Q: The target is damage-inducible protein DinB from the FCB group, possibly a single domain of it.

Target sequence: MPSLERQITQTWDINNRLMLFLLKELRGEDLAATLSTRAGRTVGMQLAHIIDVRINWLEICQKELLKGLTKIEREQANKKELLIKGFEKTGKAFEKFIEHSITEHGKVKGFKNGLVPFLGYMLSHEAHHRGHILLTLKQCGIKTSDKLKWGMWDWNKI

Starting minibinder: MSDQIRRLLKELEEYADEDQEETVQDLAQQLLDIVNSDEGSEERALSIAQTIANIAVESDDDDDFLDDIYMLLAMLRAVIVQEFEAKAEAAQ

Modelled complex:
Amino acid sequence: MPSLERQITQTWDINNRLMLFLLKELRGEDLAATLSTRAGRTVGMQLAHIIDVRINWLEICQKELLKGLTKIEREQANKKELLIKGFEKTGKAFEKFIEHSITEHGKVKGFKNGLVPFLGYMLSHEAHHRGHILLTLKQCGIKTSDKLKWGMWDWNKI
Amino acid sequence: MSDQIRRLLKELEEYADEDQEETVQDLAQQLLDIVNSDEGSEERALSIAQTIANIAVESDDDDDFLDDIYMLLAMLRAVIVQEFEAKAEAAQ
């Protein structure tokens, strides 16, 4: 049985792999799909938003980890490779933040309830957008594979 | 000093309708002035942050961006608290 600290780090790692798994299964053209009535909040824009939120929270929690991280502009949200790199880089930076927070007994600057609730907060936000993205694709008539639908829930394999 | 607050305020401002932009910009400047003041009130700064977020929510006709707006408010509140904590520590 891995330690509680390792399980906390593994939880974030699994979440980031879920985001990458979803993104890598999308075609570039799928990133333009939207149900938004306001200024085209597309699948790609939702993914870019997740990256931006990760960066904003890292700046609050441990700004030293921002080195090499860039937010993705609205106009670049349709670029699959840029999004993949964003999730990879911010995922690794956030893992380092989690490891640092553990050495500080679970303290999270800007989030009084501590590391485990903060992890739940971040996972909940990203899961919210995964759900919205899948609904958007469905309502736009874009079929997603059974591999994607099952894979996101098979945490023993992911 | 208050660059992160300024950036988060700019993100919130983008959700306000065009006819509310001047109001939000004035509120944002008031918030920045409070944070940069030696006698500024954390409670007033947090109250202004809430007011700006409420304007953004009211501007969101379809409720498409409620999660974005409320997450931005949470981050803005966190940074405001950090700025006042830093000011209190520096005063010791």
């Amino acid at each position: 049985m891995p330690s509680l600290e390792r399980q906390i780090t593994q939880t974030w790692d699994i979440n980031n792999r879920l985001m990458l798994f979803l993104l890598k299964e999308l075609r570039g053209e799928d990133l333009a799909a939207t149900l938004s009535t306001r200024a085209g909040r597309t699948v790609g824009m939702q993914l870019a938003h997740i990256i931006d939120v990760r960066i904003n929270w890292l700046e609050i929690c441990q700004k030293e980890l921002l080195k090499g991280l860039t937010k993705i502009e609205r106009e670049q949200a349709n670029k699959k490779e840029l999004l993949i790199k964003g999730f990879e880089k911010t995922g690794k930076a956030f893992e380092k933040f989690i490891e640092h927070s553990i050495t500080e007994h679970g303290k999270v600057k800007g989030f009084k309830n501590g590391l485990v609730p903060f992890l739940g907060y971040m996972l909940s936000h990203e899961a919210h957008h995964r759900g919205h993205i899948l609904l958007t694709l469905k309502q736009c008539g874009i079929k997603t594979s059974d591999k994607l639908k099952w894979g996101m829930w098979d945490w023993n394999k992911i | 000093m208050s660059d992160q607050i300024r950036r988060l305020l700019k993100e919130l401002e983008e959700y306000a309708d065009e006819d509310q932009e001047e109001t939000v910009q004035d509120l944002a400047q008031q918030l920045l002035d409070i944070v940069n003041s030696d006698e500024g009130s954390e409670e007033r700064a947090l109250s202004i942050a809430q007011t700006i977020a409420n304007i953004a929510v009211e501007s969101d006709d379809d409720d498409d961006f409620l999660d974005d707006i409320y997450m931005l408010l949470a981050m803005l509140r966190a940074v405001i608290v950090q700025e006042f904590e830093a000011k209190a520590e520096a005063a010791q």

A: The structures and effects described here come from a prediction model, with no binding measurements behind them.

Q: What does M75Q, in the binder's helix 4, do in the first round?

A: It improves predicted binding. Met75 packs against the target's Asn56, Trp57 and Ile60. Glutamine keeps that packing and adds hydrogen bonds to Asn56 and the backbone of the target's Val53. Its similar length and polar tip seem to suit this partly polar patch. Gln75 enters the working design.

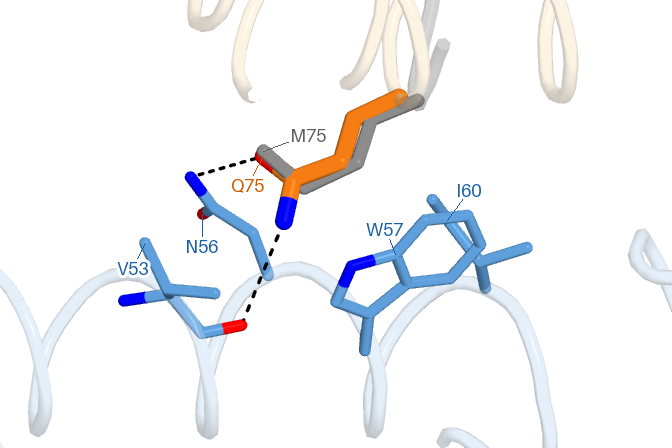
M75Q beside target Val53, Asn56, Trp57 and Ile60, with the old side chain gray, the new one orange and target residues blue. The close-ups each come from a single predicted structure, whose polar contacts are dashed; only those that persist from model to model count as bonds in the text.

Q: How do D61G and D62V fare together in the loop before helix 4?

A: Predicted binding is greatly reduced. Asp61 forms a salt bridge with the target's Arg38, and Asp62 hydrogen-bonds to its Thr37. Glycine hardly reaches Arg38, valine finds no steady partner, and the binder's Asp67 stops packing against target His128. Losing these polar links probably loosens the loop, though the cost cannot be divided between the substitutions. Both aspartates stay.

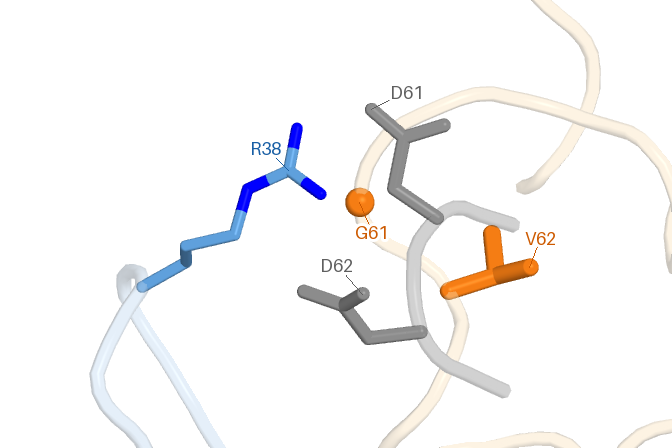
D61G and D62V near target Arg38, with the old binder laid onto the new pose.

Q: What about D68E with A74W, both in helix 4?

A: The pair reduces predicted binding. Like Asp68, the longer Glu68 forms a salt bridge with the target's Arg41 and packs against its His49. Tryptophan at 74, despite its bulk, only grazes target Trp57 and Tyr121, as alanine does. Such similar contacts leave the loss unexplained, and neither substitution is kept.

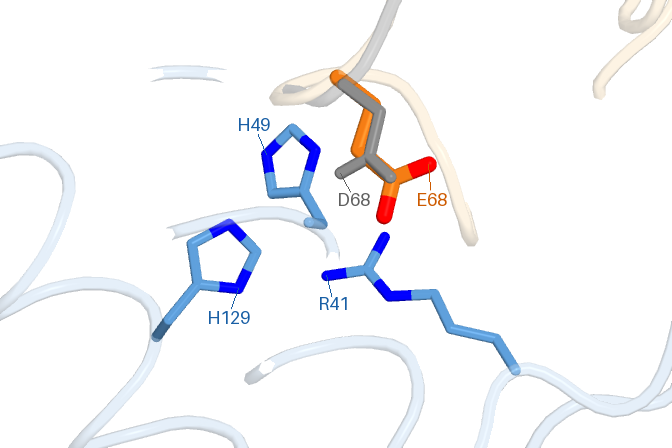
D68E with target Arg41, His49 and His129.

Q: And R7Y, in helix 1?

A: Predicted binding is sharply reduced. Arg7 makes a salt bridge with the target's Glu59, whereas tyrosine packs against and hydrogen-bonds to target Lys71. Meanwhile the binder's Glu11 loses its salt bridge to that lysine and its hydrogen bond to target Asn56. The ring may disrupt this polar network, so Arg7 remains.

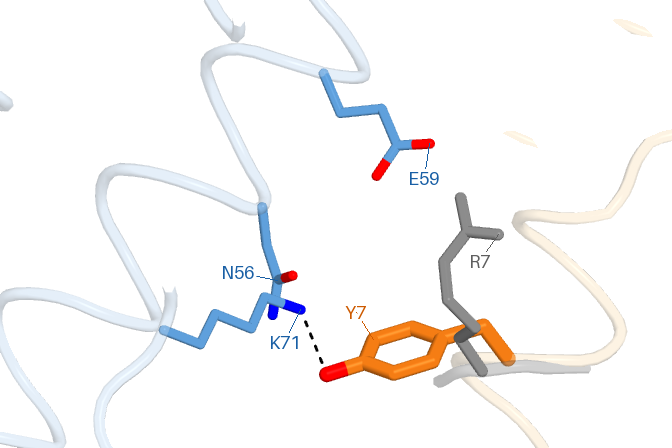
R7Y with target Asn56, Glu59 and Lys71.

Q: What happens with M71R in helix 4?

A: It causes a large reduction in predicted binding. The binder's Met71 rests against the target's Val53, Trp57, Tyr121 and His125. With arginine, the model cannot place the binder reliably, so there are no new contacts to interpret. A charge is plausibly costly on this largely hydrophobic, aromatic surface. Methionine is retained.

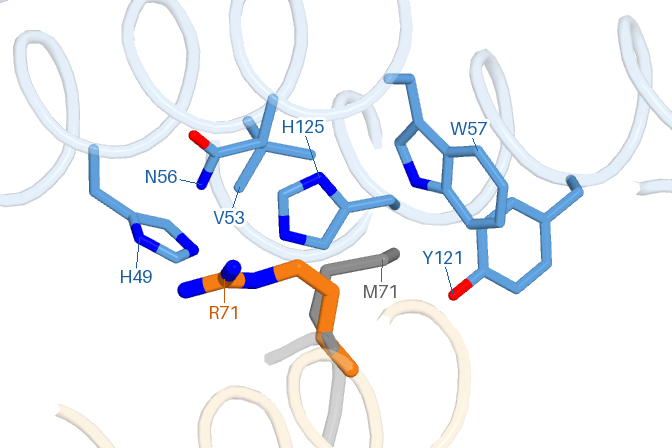
M71R among target His49, Val53, Asn56, Trp57, Tyr121 and His125.

Q: Back in helix 1, what does R7V do?

A: Predicted binding is reduced, though less than with tyrosine. Valine gives up the salt bridge to target Glu59 and only brushes target Lys71. A short, nonpolar side chain seems to offer little to these charged neighbors, and the working design keeps arginine.

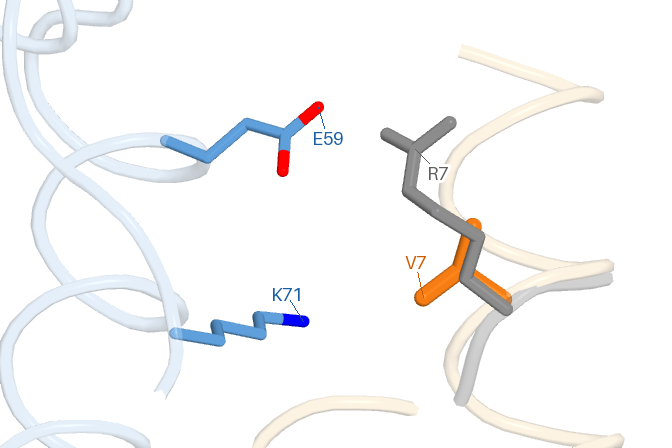
R7V with target Glu59 and Lys71.

Q: How does helix 4 take D68P together with A78D?

A: Predicted binding is heavily reduced. The binder's Asp68 normally engages target Arg41 and His49, while its Ala78 sits against target Trp57, Ile60 and Gly110. The variant has no dependable docked arrangement. Proline could distort the helix as well as remove a salt bridge, and aspartate could put a charge against nonpolar groups. Either might be responsible, and both are dropped.

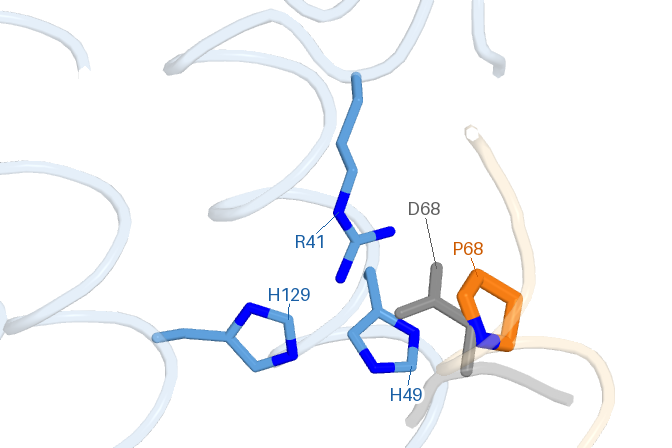
D68P with target Arg41, His49 and His129.

Q: What comes of R7N in helix 1 plus V79S in helix 4?

A: Predicted binding is essentially unchanged. Asn7 barely reaches the target's Glu59, and Ser79 largely gives up valine's packing on target Ile60. The binder's Gln4 and Phe65 gain packing on target Ile60 and Gly40 respectively, while its Asp67 loses packing on target His128. These shifts may balance out. The Arg7 salt bridge thus appears dispensable in this combination, with a small polar replacement. The working design stays as it is.

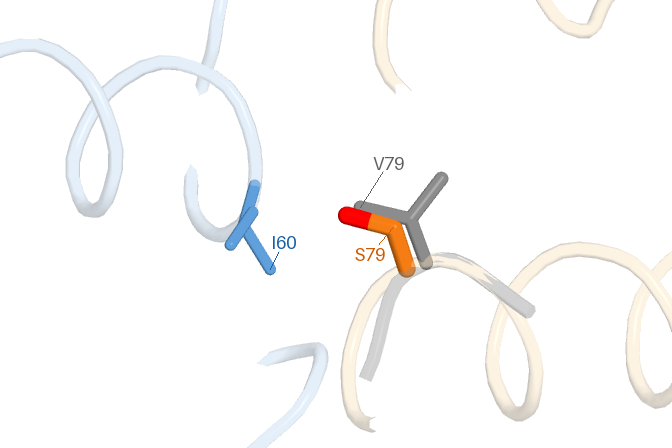
V79S beside target Ile60.

Q: And S59Y, in the loop before helix 4?

A: This leaves predicted binding about the same. The binder's Ser59 has only marginal contact with target Arg38, and Tyr59 hydrogen-bonds to it through the backbone. That bond needs no particular side chain, which may be why the ring adds nothing. Serine stays.

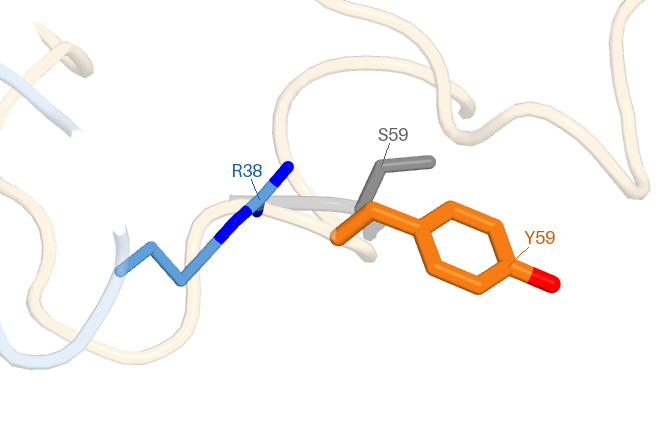
S59Y beside target Arg38.

Q: What is the result of E11M in helix 1 with M71F in helix 4?

A: Predicted binding is greatly reduced, and the binder's placement becomes uncertain. The substitutions remove Glu11, which links to target Asn56 and Lys71, and put a rigid ring where flexible Met71 fits against target Val53, Trp57, Tyr121 and His125. Shape may matter there as well as hydrophobicity, but phenylalanine's effect is not isolated. Neither is adopted.

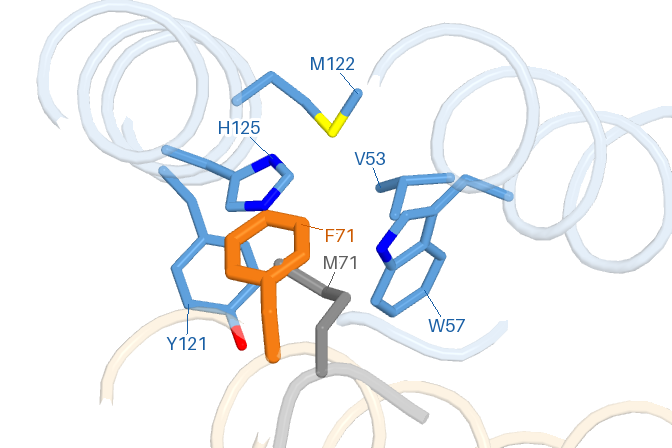
M71F among target Val53, Trp57, Tyr121, Met122 and His125.

Q: What does E11I do by itself?

A: It reduces predicted binding. The binder's Glu11 lies close to the like charge of target Asp52, but it also hydrogen-bonds to target Asn56 and pairs with target Lys71. Isoleucine makes only glancing contact with the lysine. The polar links apparently outweigh any repulsion, so glutamate is kept.

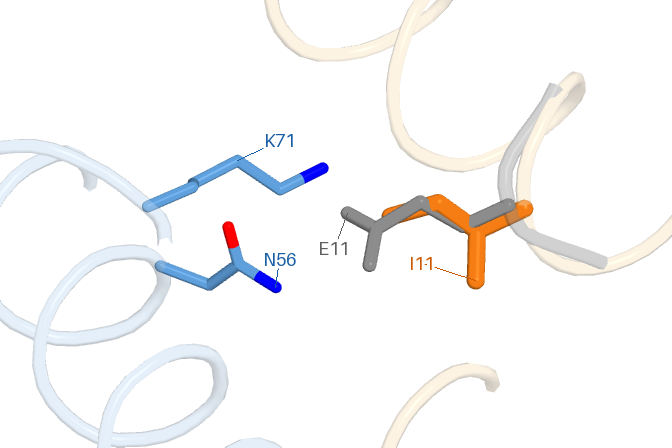
E11I with target Asn56 and Lys71.

Q: How about Q4L in helix 1 with L72Y in helix 4?

A: Together they improve predicted binding. Gln4 packs against the target's Glu59, while leucine also covers its Asn56 and Ile60. Leu72 scarcely meets target Asn56, but tyrosine packs against target His49 and hydrogen-bonds to it and to Asp52. The binder's Glu11 loses its hydrogen bond to Asn56, and its Val79 loses packing on Ile60. Broader nonpolar contact and a well-placed hydroxyl could each contribute, and both substitutions join the working design.

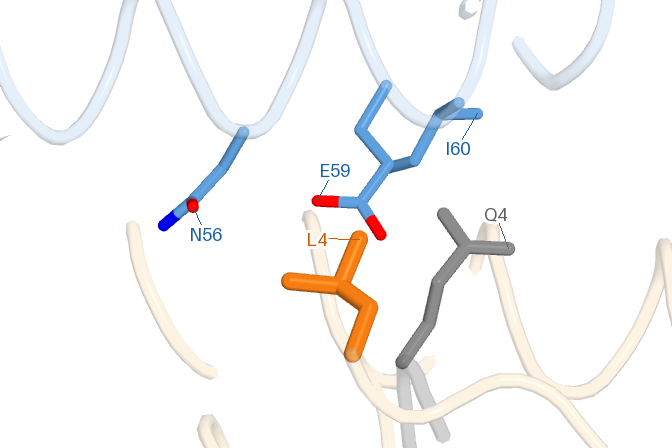
Q4L with target Asn56, Glu59 and Ile60.

Q: From there, what do L4M in helix 1 and A78Q in helix 4 bring?

A: Predicted binding is reduced. Met4 touches the same target residues as leucine. Gln78 keeps alanine's packing on target Trp57, Ile60 and Gly110, adds Phe111, and hydrogen-bonds to the Gly110 backbone. The binder's Val79 also regains Ile60. These extra contacts do not account for the decline, a reminder that more contact need not mean a better design. Leu4 and Ala78 remain.

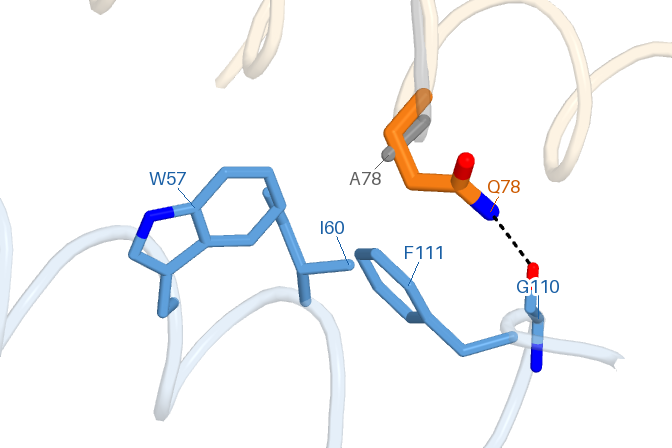
A78Q with target Trp57, Ile60, Gly110 and Phe111.

Q: What about D67A and V79A, both in helix 4?

A: With this pair, predicted binding is improved. Ala67 still packs against target His128, without aspartate's hydrogen bond. Val79 only skims target Ile60, and alanine has no steady contact. Elsewhere, the binder's Met1 settles against target Glu59 and Ile60, while its Asp64 lets go of target Ser36 and its Asp68 loses a hydrogen bond to target His49. Alanine may stabilize the helix or let it seat differently, but neither substitution can take the credit alone. Both are carried forward.

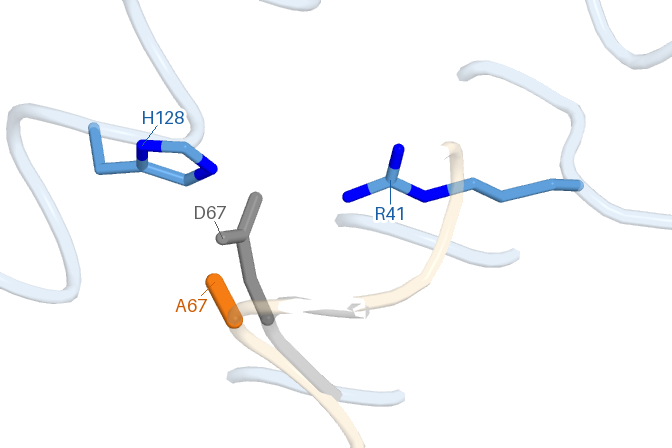
D67A with target Arg41 and His128.

Q: And Y70G, in the same helix?

A: Predicted binding is improved. Neither tyrosine nor glycine contacts the target steadily here, so the effect is presumably indirect. The binder's Asp61 gains hydrogen bonds to target Ser36 and the Thr37 backbone, along with packing on Ser36. Its Ser59 loses a backbone hydrogen bond to target Arg38, and its Ala78 loses contact with target Gly110. Glycine usually destabilizes helices, but removing the ring may let the nearby loop settle. Gly70 goes into the working design.

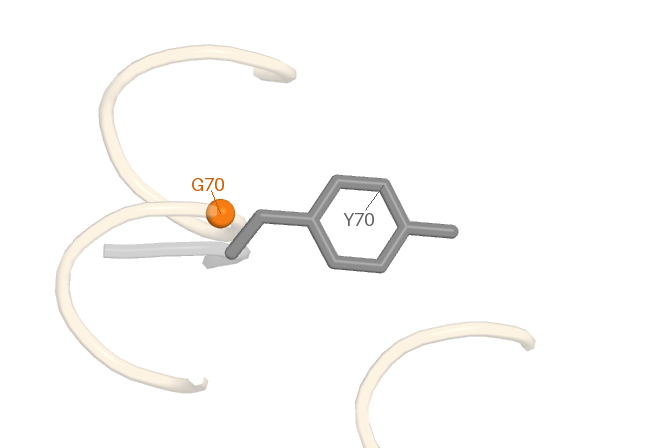
Y70G, with no target residue close enough to be drawn.

Q: What does L4F do in helix 1?

A: It leads to reduced predicted binding. Phenylalanine packs against target Asn56, Glu59 and Ile60 just as leucine does. However, the binder's Met1 loses its contacts with Glu59 and Ile60, and its Gln82 comes away from target Lys109. The larger ring may displace its neighbors, so leucine is retained.

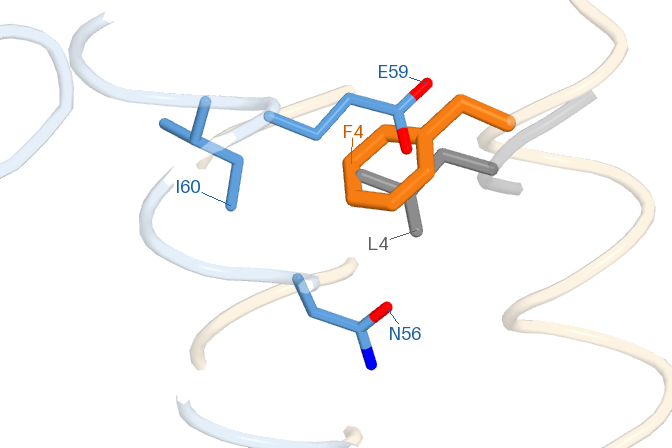
L4F with target Asn56, Glu59 and Ile60.

Q: Which design is best overall?

A: The one combining Q4L, D67A, Y70G, L72Y, M75Q and V79A. Its predicted binding is greatly improved over the start, and its interface is modelled with confidence.

Final sequence: MSDLIRRLLKELEEYADEDQEETVQDLAQQLLDIVNSDEGSEERALSIAQTIANIAVESDDDDDFLADIGMYLAQLRAAIVQEFEAKAEAAQ

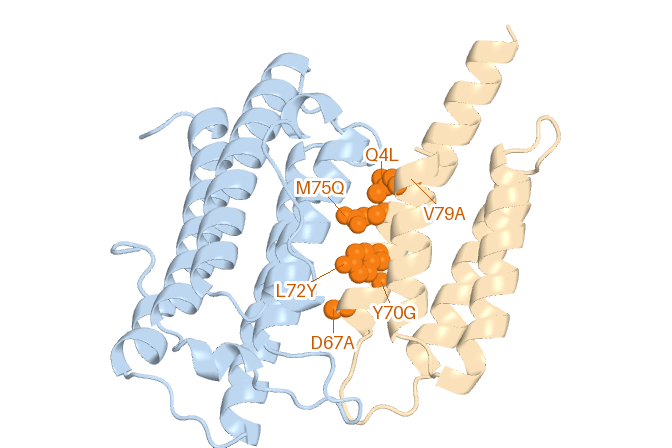
The whole final complex, with the target pale blue, the binder pale orange and side chains that differ from the start as orange spheres.

Q: What does this target want from a binder?

A: The predictions favor a helix 4 that mixes nonpolar packing with well-placed polar tips. Flexible Met71 lies against target Val53, Trp57, Tyr121 and His125. Gln75 packs beside it while hydrogen-bonding to target Asn56 and the Val53 backbone. Tyr72 reaches target His49 and Asp52, and Asp68 pairs with target Arg41. Small residues serve at binder positions 67, 70, 78 and 79, though only 70 is changed in isolation.

They also favor an acidic loop, with binder Asp61, Asp62 and Asp63 facing target Ser36, Thr37, Arg38 and Arg41. In helix 1, Leu4 covers target Asn56, Glu59 and Ile60, while polar residues suit 7 and 11. In the final model, Arg7 pairs with target Glu59 and Glu11 with target Arg74.

On the binder, the predictions argue against arginine at 71, tyrosine or valine at 7, isoleucine at 11 and phenylalanine at 4. They also disfavor removing Asp61 and Asp62 together, and combining proline at 68 with aspartate at 78.